A methionine sits in a loop of the target, a DUF2750 domain-containing protein from Aquisalimonas, at a site rich in aspartate and glutamate. The binder is an 81-residue minibinder. Every structure here is a computed model, and every binding outcome is a prediction drawn from such models.

Target sequence: MTDIGDQPLDASYEAFLEAVVDSGLVWGLCDDEGWAMVPSADDDEAMVMPFWSSEGGATACASGEWDGFVAEPLPLEDFMEQWLPGMEGDGHRAGVDWSADLDGVEVPPLELQADLEATLVGRDDEDE

Starting binder: PRARSFYLFYLRAFLRALRELLRDLGLDSREDRKRVRRIFAGRFRVPRFERRSEESGFGMFIYLMELLRRIRREYLRRRRR

The predicted pose of the binder on its target:
Amino acid sequence: MTDIGDQPLDASYEAFLEAVVDSGLVWGLCDDEGWAMVPSADDDEAMVMPFWSSEGGATACASGEWDGFVAEPLPLEDFMEQWLPGMEGDGHRAGVDWSADLDGVEVPPLELQADLEATLVGRDDEDE
Amino acid sequence: PRARSFYLFYLRAFLRALRELLRDLGLDSREDRKRVRRIFAGRFRVPRFERRSEESGFGMFIYLMELLRRIRREYLRRRRR
Repeated sequence: MTDIGDQPLDASYEAFLEAVVDSGLVWGLCDDEGWAMVPSADDDEAMVMPFWSSEGGATACASGEWDGFVAEPLPLEDFMEQWLPGMEGDGHRAGVDWSADLDGVEVPPLELQADLEATLVGRDDEDE
Repeated sequence: PRARSFYLFYLRAFLRALRELLRDLGLDSREDRKRVRRIFAGRFRVPRFERRSEESGFGMFIYLMELLRRIRREYLRRRRR
């Protein structure tokens, strides 16, 4: 049933992939100093850059320690072709649709890139 | 490019120091790391393309090392309770 093979993706992660492909945008949090990042909870040699599938999701996290940050969109093409490869080279992971408690999954950048590519291919095949 | 390499050098040094701190304090669980992560939220930036040189990694490194020292003192007080 669920004990063999790859685990299914987290439902919020799958929703992130579909929402981002639908809108063509990925939202980050930044201020005039730059883009937010935090130490990884899963890899003590990595930092995580958080991203959201919606402006509202990102804005909801602009509180507490991220007070004064603003949601800023990245075109999906730039995210996949420049940001994710750059993050891989720098040793960063991507956070996806985190809650305001900074809770959520972390994904290696090239894994996220592959998942986005697969999502794009799946949607193109649906349109006849 | 040179500023990015300089920044990455200090970031990695910070991560090594954080790992040692968490080990010393017995904060090994994923939940402990998530809680400590919140303390450092807002302290880090990936610089935008057009960032000024005053965002050098050296100043950030000094600040982060002081923050680690404050965290160690705080958690040692917690252990004594």

The binder's first helix lies against target M37, M47 and P39, and its second reaches the loops around target A41 and L102. A short binder strand pairs with target W35. Each round makes substitutions in the current lead, initially the starting binder, and is compared with it.

## Round 1

What does L8F/R43L/V46I/R52I do to the interface?

Prediction: The modelled interface deteriorates sharply, and no reliable pose emerges. In the current lead, binder L8 rests on target D90, binder R43 forms a salt bridge with target E65, and binder V46 lies over target M37 and M49. Binder R52 is peripheral. Lost charge or added bulk could be responsible.

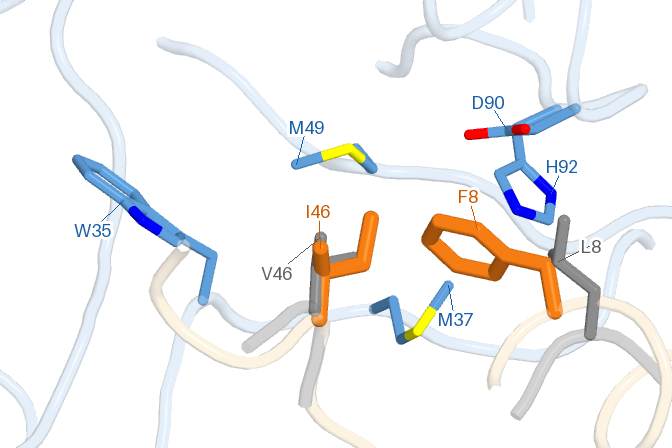
V46I and L8F near target M37, M49 and D90, with old side chains gray, new ones orange and target residues blue. Only one of the repeated predictions is pictured each time, with dashes for its possible hydrogen bonds; the discussion ignores those that don't recur across predictions.

## Round 2

How does S29T/K34L/R51Q fare?

Prediction: The modelled interface improves, making this the current lead. In the second helix, binder L34 trades lysine's salt bridge with target D103 for packing against target A41 and D103. Binder R30 picks up that bridge, so the leucine may add nonpolar contact at little cost. Binder Q51 gives up a bridge to target E33, and position 29 has no lasting contact either way.

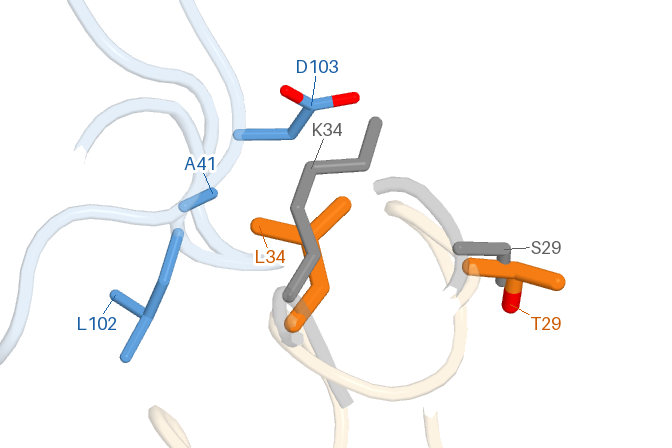
K34L and S29T, shown with target A41, L102 and D103.

## Round 3

What follows from L8I/L15M/R45D/Q51R?

Prediction: A large deterioration leaves the model without a dependable pose. R45D puts a negative charge where the binder's strand formed a salt bridge with target D31, beside target E33, so repulsion is plausible. However, binder L8 and L15 also change, the latter having packed on target E45, A46 and M47. Q51R merely restores the starting residue.

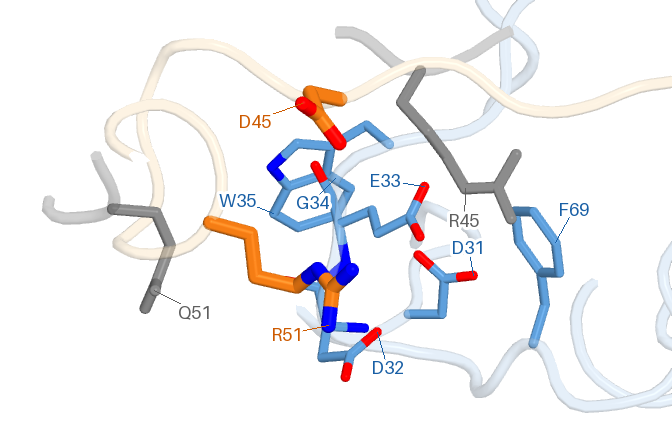
R45D and Q51R laid onto the current lead's pose, with target D31, E33 and F69.

## Round 4

What is the effect of R4K/R19D?

Prediction: The modelled interface deteriorates. Binder K4 keeps the salt bridge to target D90. In the first helix, binder D19 loses arginine's bridges to target D44 and E45 and sets its own negative charge near target D44. That reversal is the likelier cause.

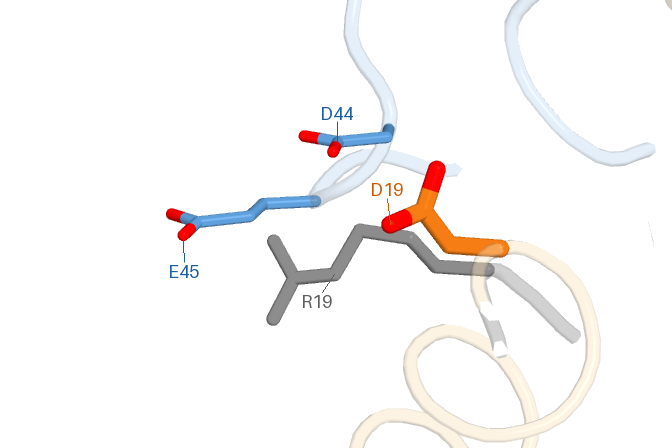
R19D beside target D44 and E45.

## Round 5

How does the complex respond to L18M/G42M/F44V/R45V?

Prediction: It deteriorates in the model. Binder M18 still packs on target P39, which binder M42 now also reaches. Binder V44 keeps its packing and adds a backbone hydrogen bond with target M37, while binder V45 gives up the bridge to target D31. Binder Y7 and A41 lose contact with target M37 and W66, respectively. These mixed changes single out no cause.

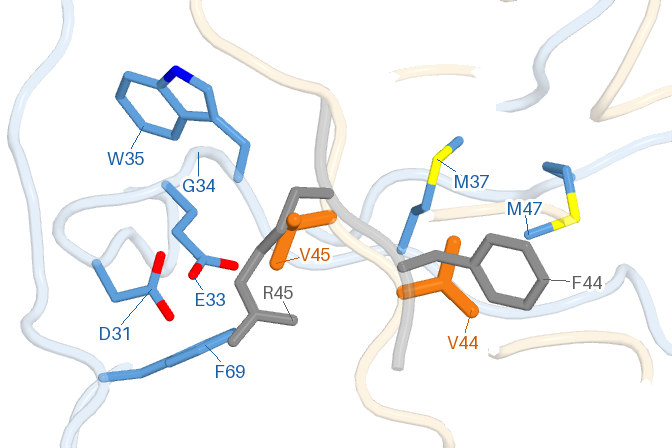
R45V and F44V with target D31, W35, M37 and M47.

## Round 6

Where does R19K/R45V/R48P leave the design?

Prediction: The design falls behind as its modelled interface deteriorates. Binder K19 bridges only target D44, and binder V45 packs along target E33 to W35 and F69 without a salt bridge. Binder P48 loses the bridge to target E72. Proline also lacks a backbone NH and restricts the chain, which may matter just beyond the strand.

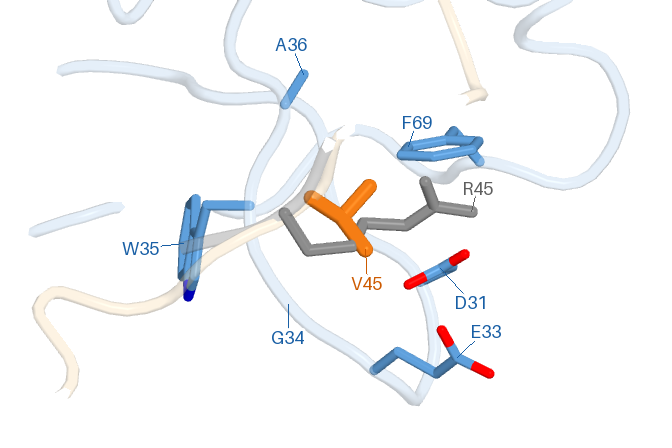
R45V near target D31, W35 and F69.

## Round 7

What happens with L11N/R45W/Q51K?

Prediction: The modelled interface deteriorates badly. Binder L11 packed on target M37 and M47, but the polar asparagine only grazes them, probably leaving this greasy patch poorly covered. Binder W45 keeps arginine's packing partners and hydrogen-bonds to target D31, though its bulk may also contribute. Binder K51 hardly reaches the target.

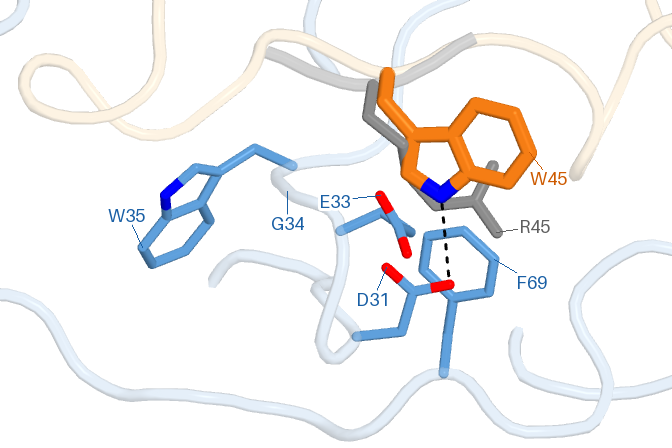
R45W with target D31, E33 and F69.

## Round 8

What comes of F44I/R45V/G57A/R70E?

Prediction: This set improves the modelled interface and becomes the current lead. Binder I44 retains the packing on target M37 and M47 and gains a backbone hydrogen bond with the former. Binder V45 lies on target E33 to W35 and F69, and binder R48 gains a backbone bond with target E33. Beta-branched residues favor extended chains, so they may help the strands pair, although R45V also appeared in two unsuccessful sets. Binder A57 and E70, in the third helix, make no lasting target contact.

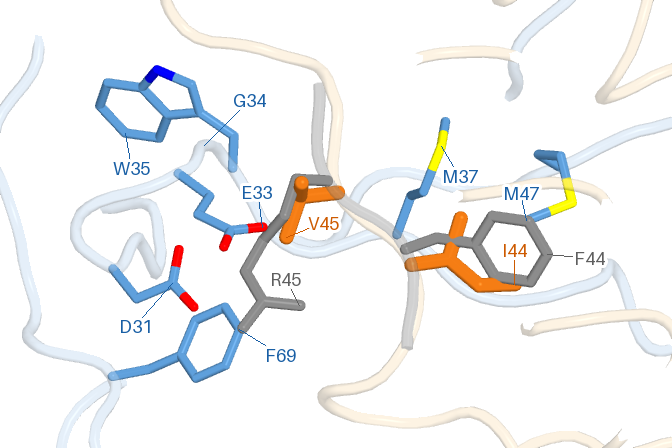
R45V and F44I with target W35, M37, M47 and F69.

## Round 9

How does R30E/R37Y affect the complex?

Prediction: The deterioration is severe, with no trustworthy modelled pose. Both arginines belong to the binder's second helix. Binder R30 bridged target D42 and D103, which glutamate should repel. Binder R37 packed on target V38, W98 and L102, hydrogen-bonded to the backbone of target P39 and L102, and bridged target E106. Either loss could be costly.

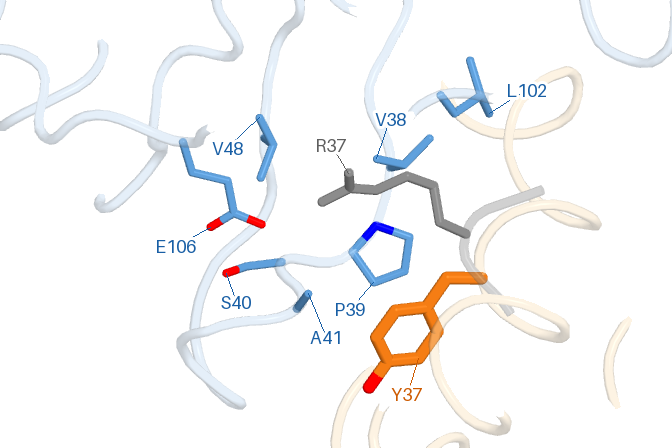
R37Y with target V38, P39, L102 and E106.

## Round 10

What about R19H/R37Y?

Prediction: The modelled interface deteriorates. Binder Y37 lies against target P39, S40 and A41, without arginine's hydrogen bonds or bridge to target E106. Binder H19 exchanges its salt bridges for a hydrogen bond to the backbone of target D44. Both substitutions remove positive charge from an acidic site, a likely disadvantage.

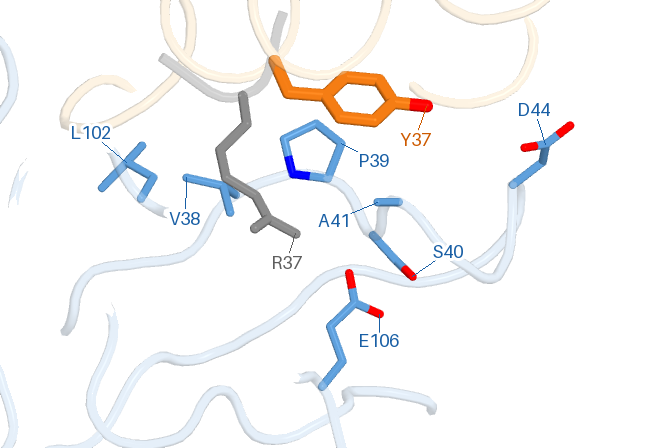
R37Y with target P39, S40, A41 and E106.

## Round 11

What does L8Y/A41M/V46F bring?

Prediction: It brings a deterioration in the modelled interface. Binder Y8 still packs on target D90, and binder F46 keeps valine's contacts with target W35, M37 and M49. In the loop after the second helix, binder M41 adds target L102 to its partners, target E65 and W66. All three side chains grow, but the contacts do not explain the setback.

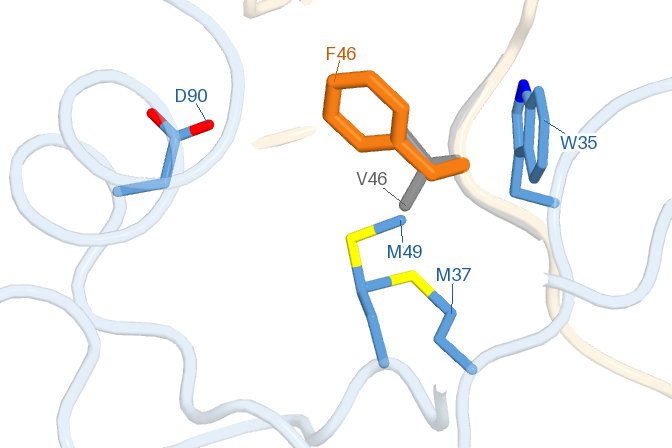
V46F with target W35, M37 and M49.

## Round 12

How does L8I/R33P/R38K/A41T compare?

Prediction: The modelled interface deteriorates greatly. Binder P33 loses the packing and backbone hydrogen bond that arginine made with target A41, and proline may distort the helix. Binder K38 largely withdraws from target E65, D101 and L102. Binder I8 stays on target D90 and binder T41 adds target L102, so the damage seems concentrated in the second helix.

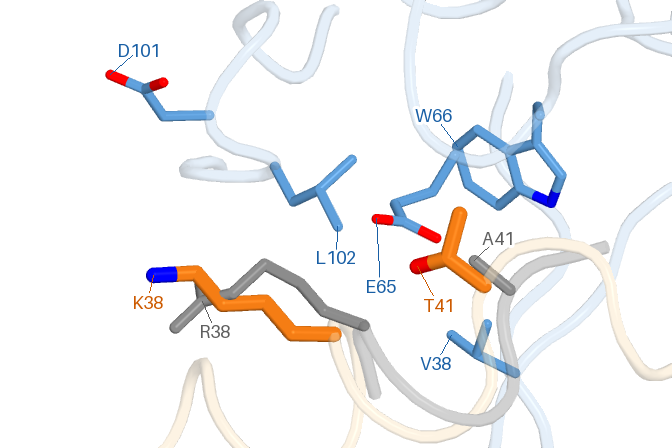
A41T and R38K with target E65, W66, D101 and L102.

## Round 13

What results from R33Q/R37S?

Prediction: The result is a deterioration of the modelled interface. Binder Q33 only brushes target A41. Binder S37 keeps a hydrogen bond to the backbone of target P39, but appears too short to reach target W98, L102 or E106. A hydrogen-bond donor alone seems to replace only part of what arginine does.

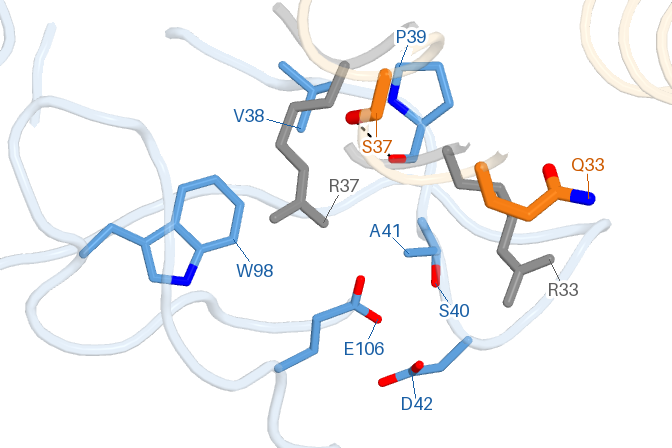
R37S and R33Q with target P39, A41, W98 and E106.

## Round 14

How does the design fare with R19Y/R38N/A41N/V46I?

Prediction: Its modelled interface deteriorates by a wide margin. Binder Y19 swaps the bridges to target D44 and E45 for a hydrogen bond to the backbone of target S40. Binder N38 makes almost no contact, and binder R37 loses its packing on target L102, which binder N41 now touches. Binder I46 preserves valine's contacts. The two lost arginines are plausible causes.

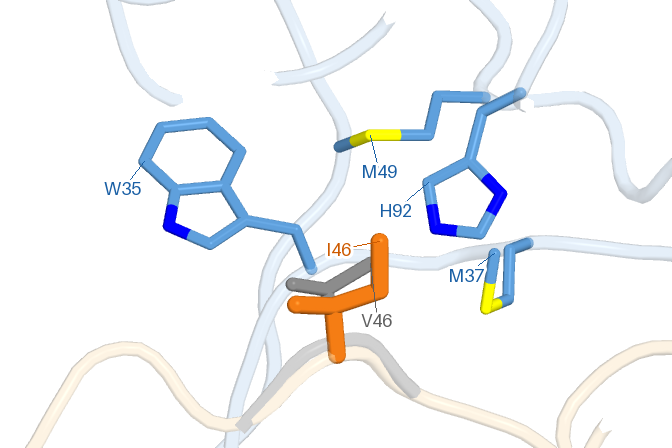
V46I with target W35, M37 and M49.

## Round 15

What is the outcome of L34N/R37F?

Prediction: A steep deterioration follows in the model. Binder N34 loses leucine's packing on target A41 and D103. Binder F37 rests on target P39 and A41, but its ring offers neither charge nor hydrogen-bond donors. Binder R30 also loses its bridge to target D103, suggesting that the second helix loosens as a whole.

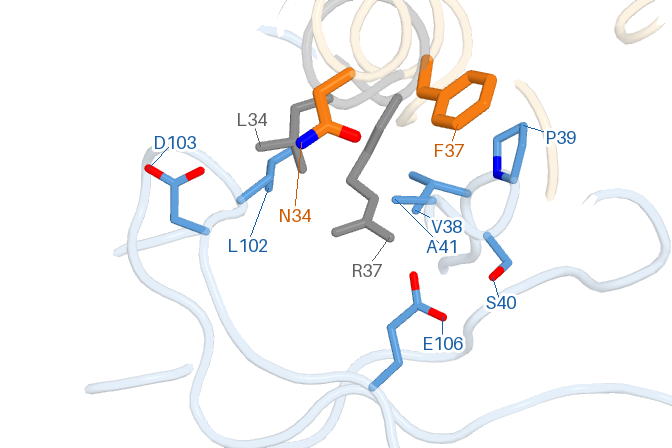
R37F and L34N with target P39, A41, D103 and E106.

## Round 16

What does Y7T/V46K change?

Prediction: The modelled interface improves, and this variant is the new current lead. Binder K46 keeps the backbone pairing with target W35 and the packing on target M37 and M49, and adds a salt bridge to target D90. Lysine's hydrocarbon stem can cover the methionines while its tip reaches the acid, which probably explains the gain. Binder Y7 was only grazing target H92 and T7 makes no lasting contact, though its contribution is not isolated.

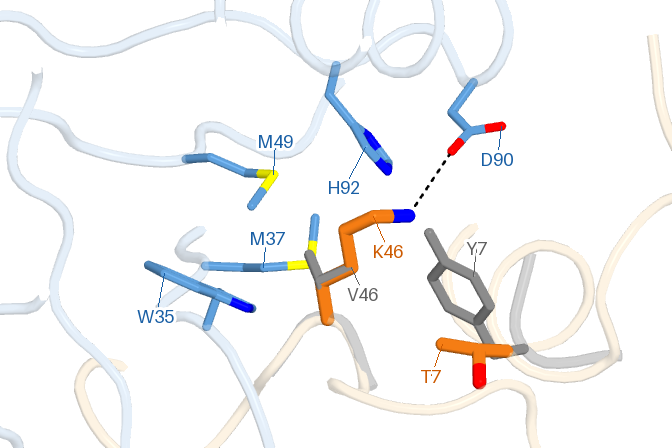
V46K and Y7T with target M37, M49, D90 and H92.

## Round 17

What is expected of R19K/G59A?

Prediction: The modelled interface is essentially unchanged, and the current lead stays. Binder K19 retains the bridges to target D44 and E45, while position 59 in the third helix makes no lasting contact. Either positive residue seems to serve at 19. Since R19K is tolerated here and R45V in round 8, suspicion for round 6 falls on R48P.

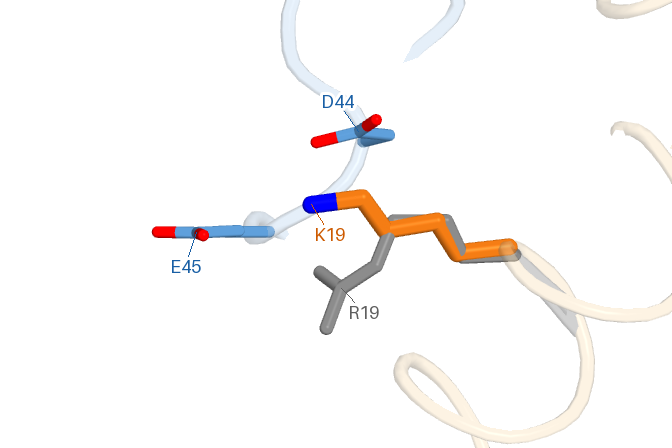
R19K beside target D44 and E45.

## Round 18

How does R37N/R48M turn out?

Prediction: The modelled interface deteriorates drastically, and the binder cannot be placed reliably. Besides removing the network around binder R37, this pair replaces binder R48, which packed on target C30, bonded to the backbone of target D31 and E33, and bridged target E72. Neither replacement is charged, so two separate anchors are probably weakened together.

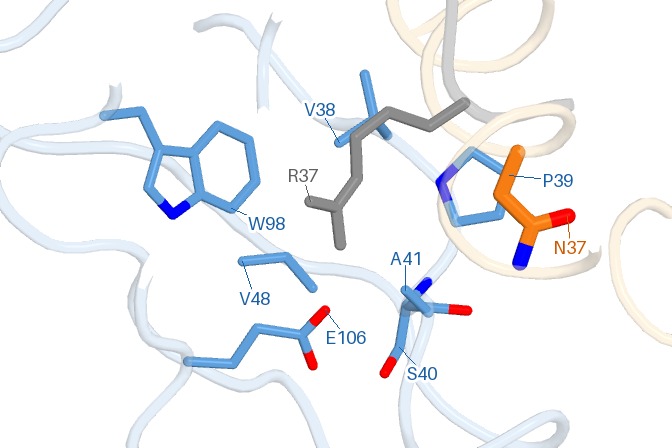
R37N laid onto the current lead's pose, with target V38, W98 and E106.

## Round 19

What follows from L8R/R37L/A41K/K46N?

Prediction: The modelled interface deteriorates. Binder L37 packs on target P39 and A41 without arginine's polar bonds, and binder N46 loses the bridge to target D90. Binder K41 gains a bridge to target E65, and binder R8 trades packing on target D90 for a hydrogen bond to the backbone of target G89. These new contacts apparently fail to offset the losses.

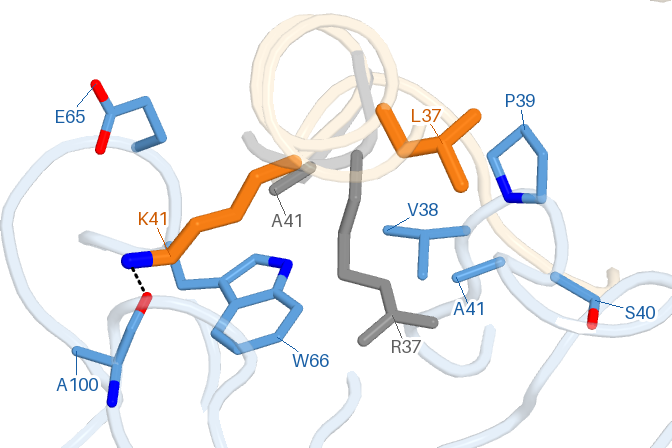
R37L and A41K with target P39, A41, E65 and W66.

## The final design

The best design comes from round 16 and combines S29T/K34L/R51Q, F44I/R45V/G57A/R70E and Y7T/V46K. Its interface is modelled with confidence and is predicted to be greatly improved over the start.

Final binder: PRARSFTLFYLRAFLRALRELLRDLGLDTREDRLRVRRIFAGRIVKPRFEQRSEESAFGMFIYLMELLREIRREYLRRRRR

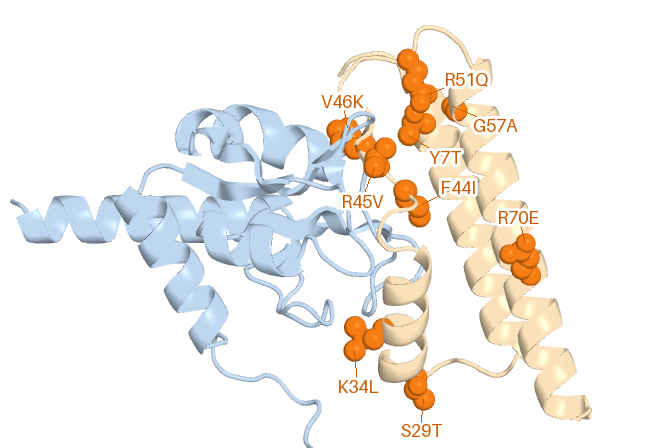
The final complex, with the target pale blue, the binder pale orange and side chains that differ from the start as orange spheres.

## What this target wants

The predictions favor a nonpolar center ringed by positive charge, although every round changes several residues, so individual preferences are inferred. Binder L11, L15 and I44 cover target M37 and M47, while binder L18 and F40 cover target P39. Compact, beta-branched residues suit binder positions 44 and 45, and lysine at 46 combines packing with a bridge to target D90.

Arginine is favored at binder position 37, where it joins packing, backbone hydrogen bonds and a bridge to target E106; every set that replaces it deteriorates. The models also favor arginine at binder position 30 for target D42 and D103, at 48 for target E72, and at 33 and 38, with arginine or lysine at 19 for target D44 and E45. Leucine at 8 and 34 and alanine at 41 are best retained.

The predictions argue against acidic residues at binder positions 19, 30 and 45, asparagine at 11 or 34, and proline at 33 or 48. They also give no support to adding aromatic bulk at 8, 37, 45 or 46.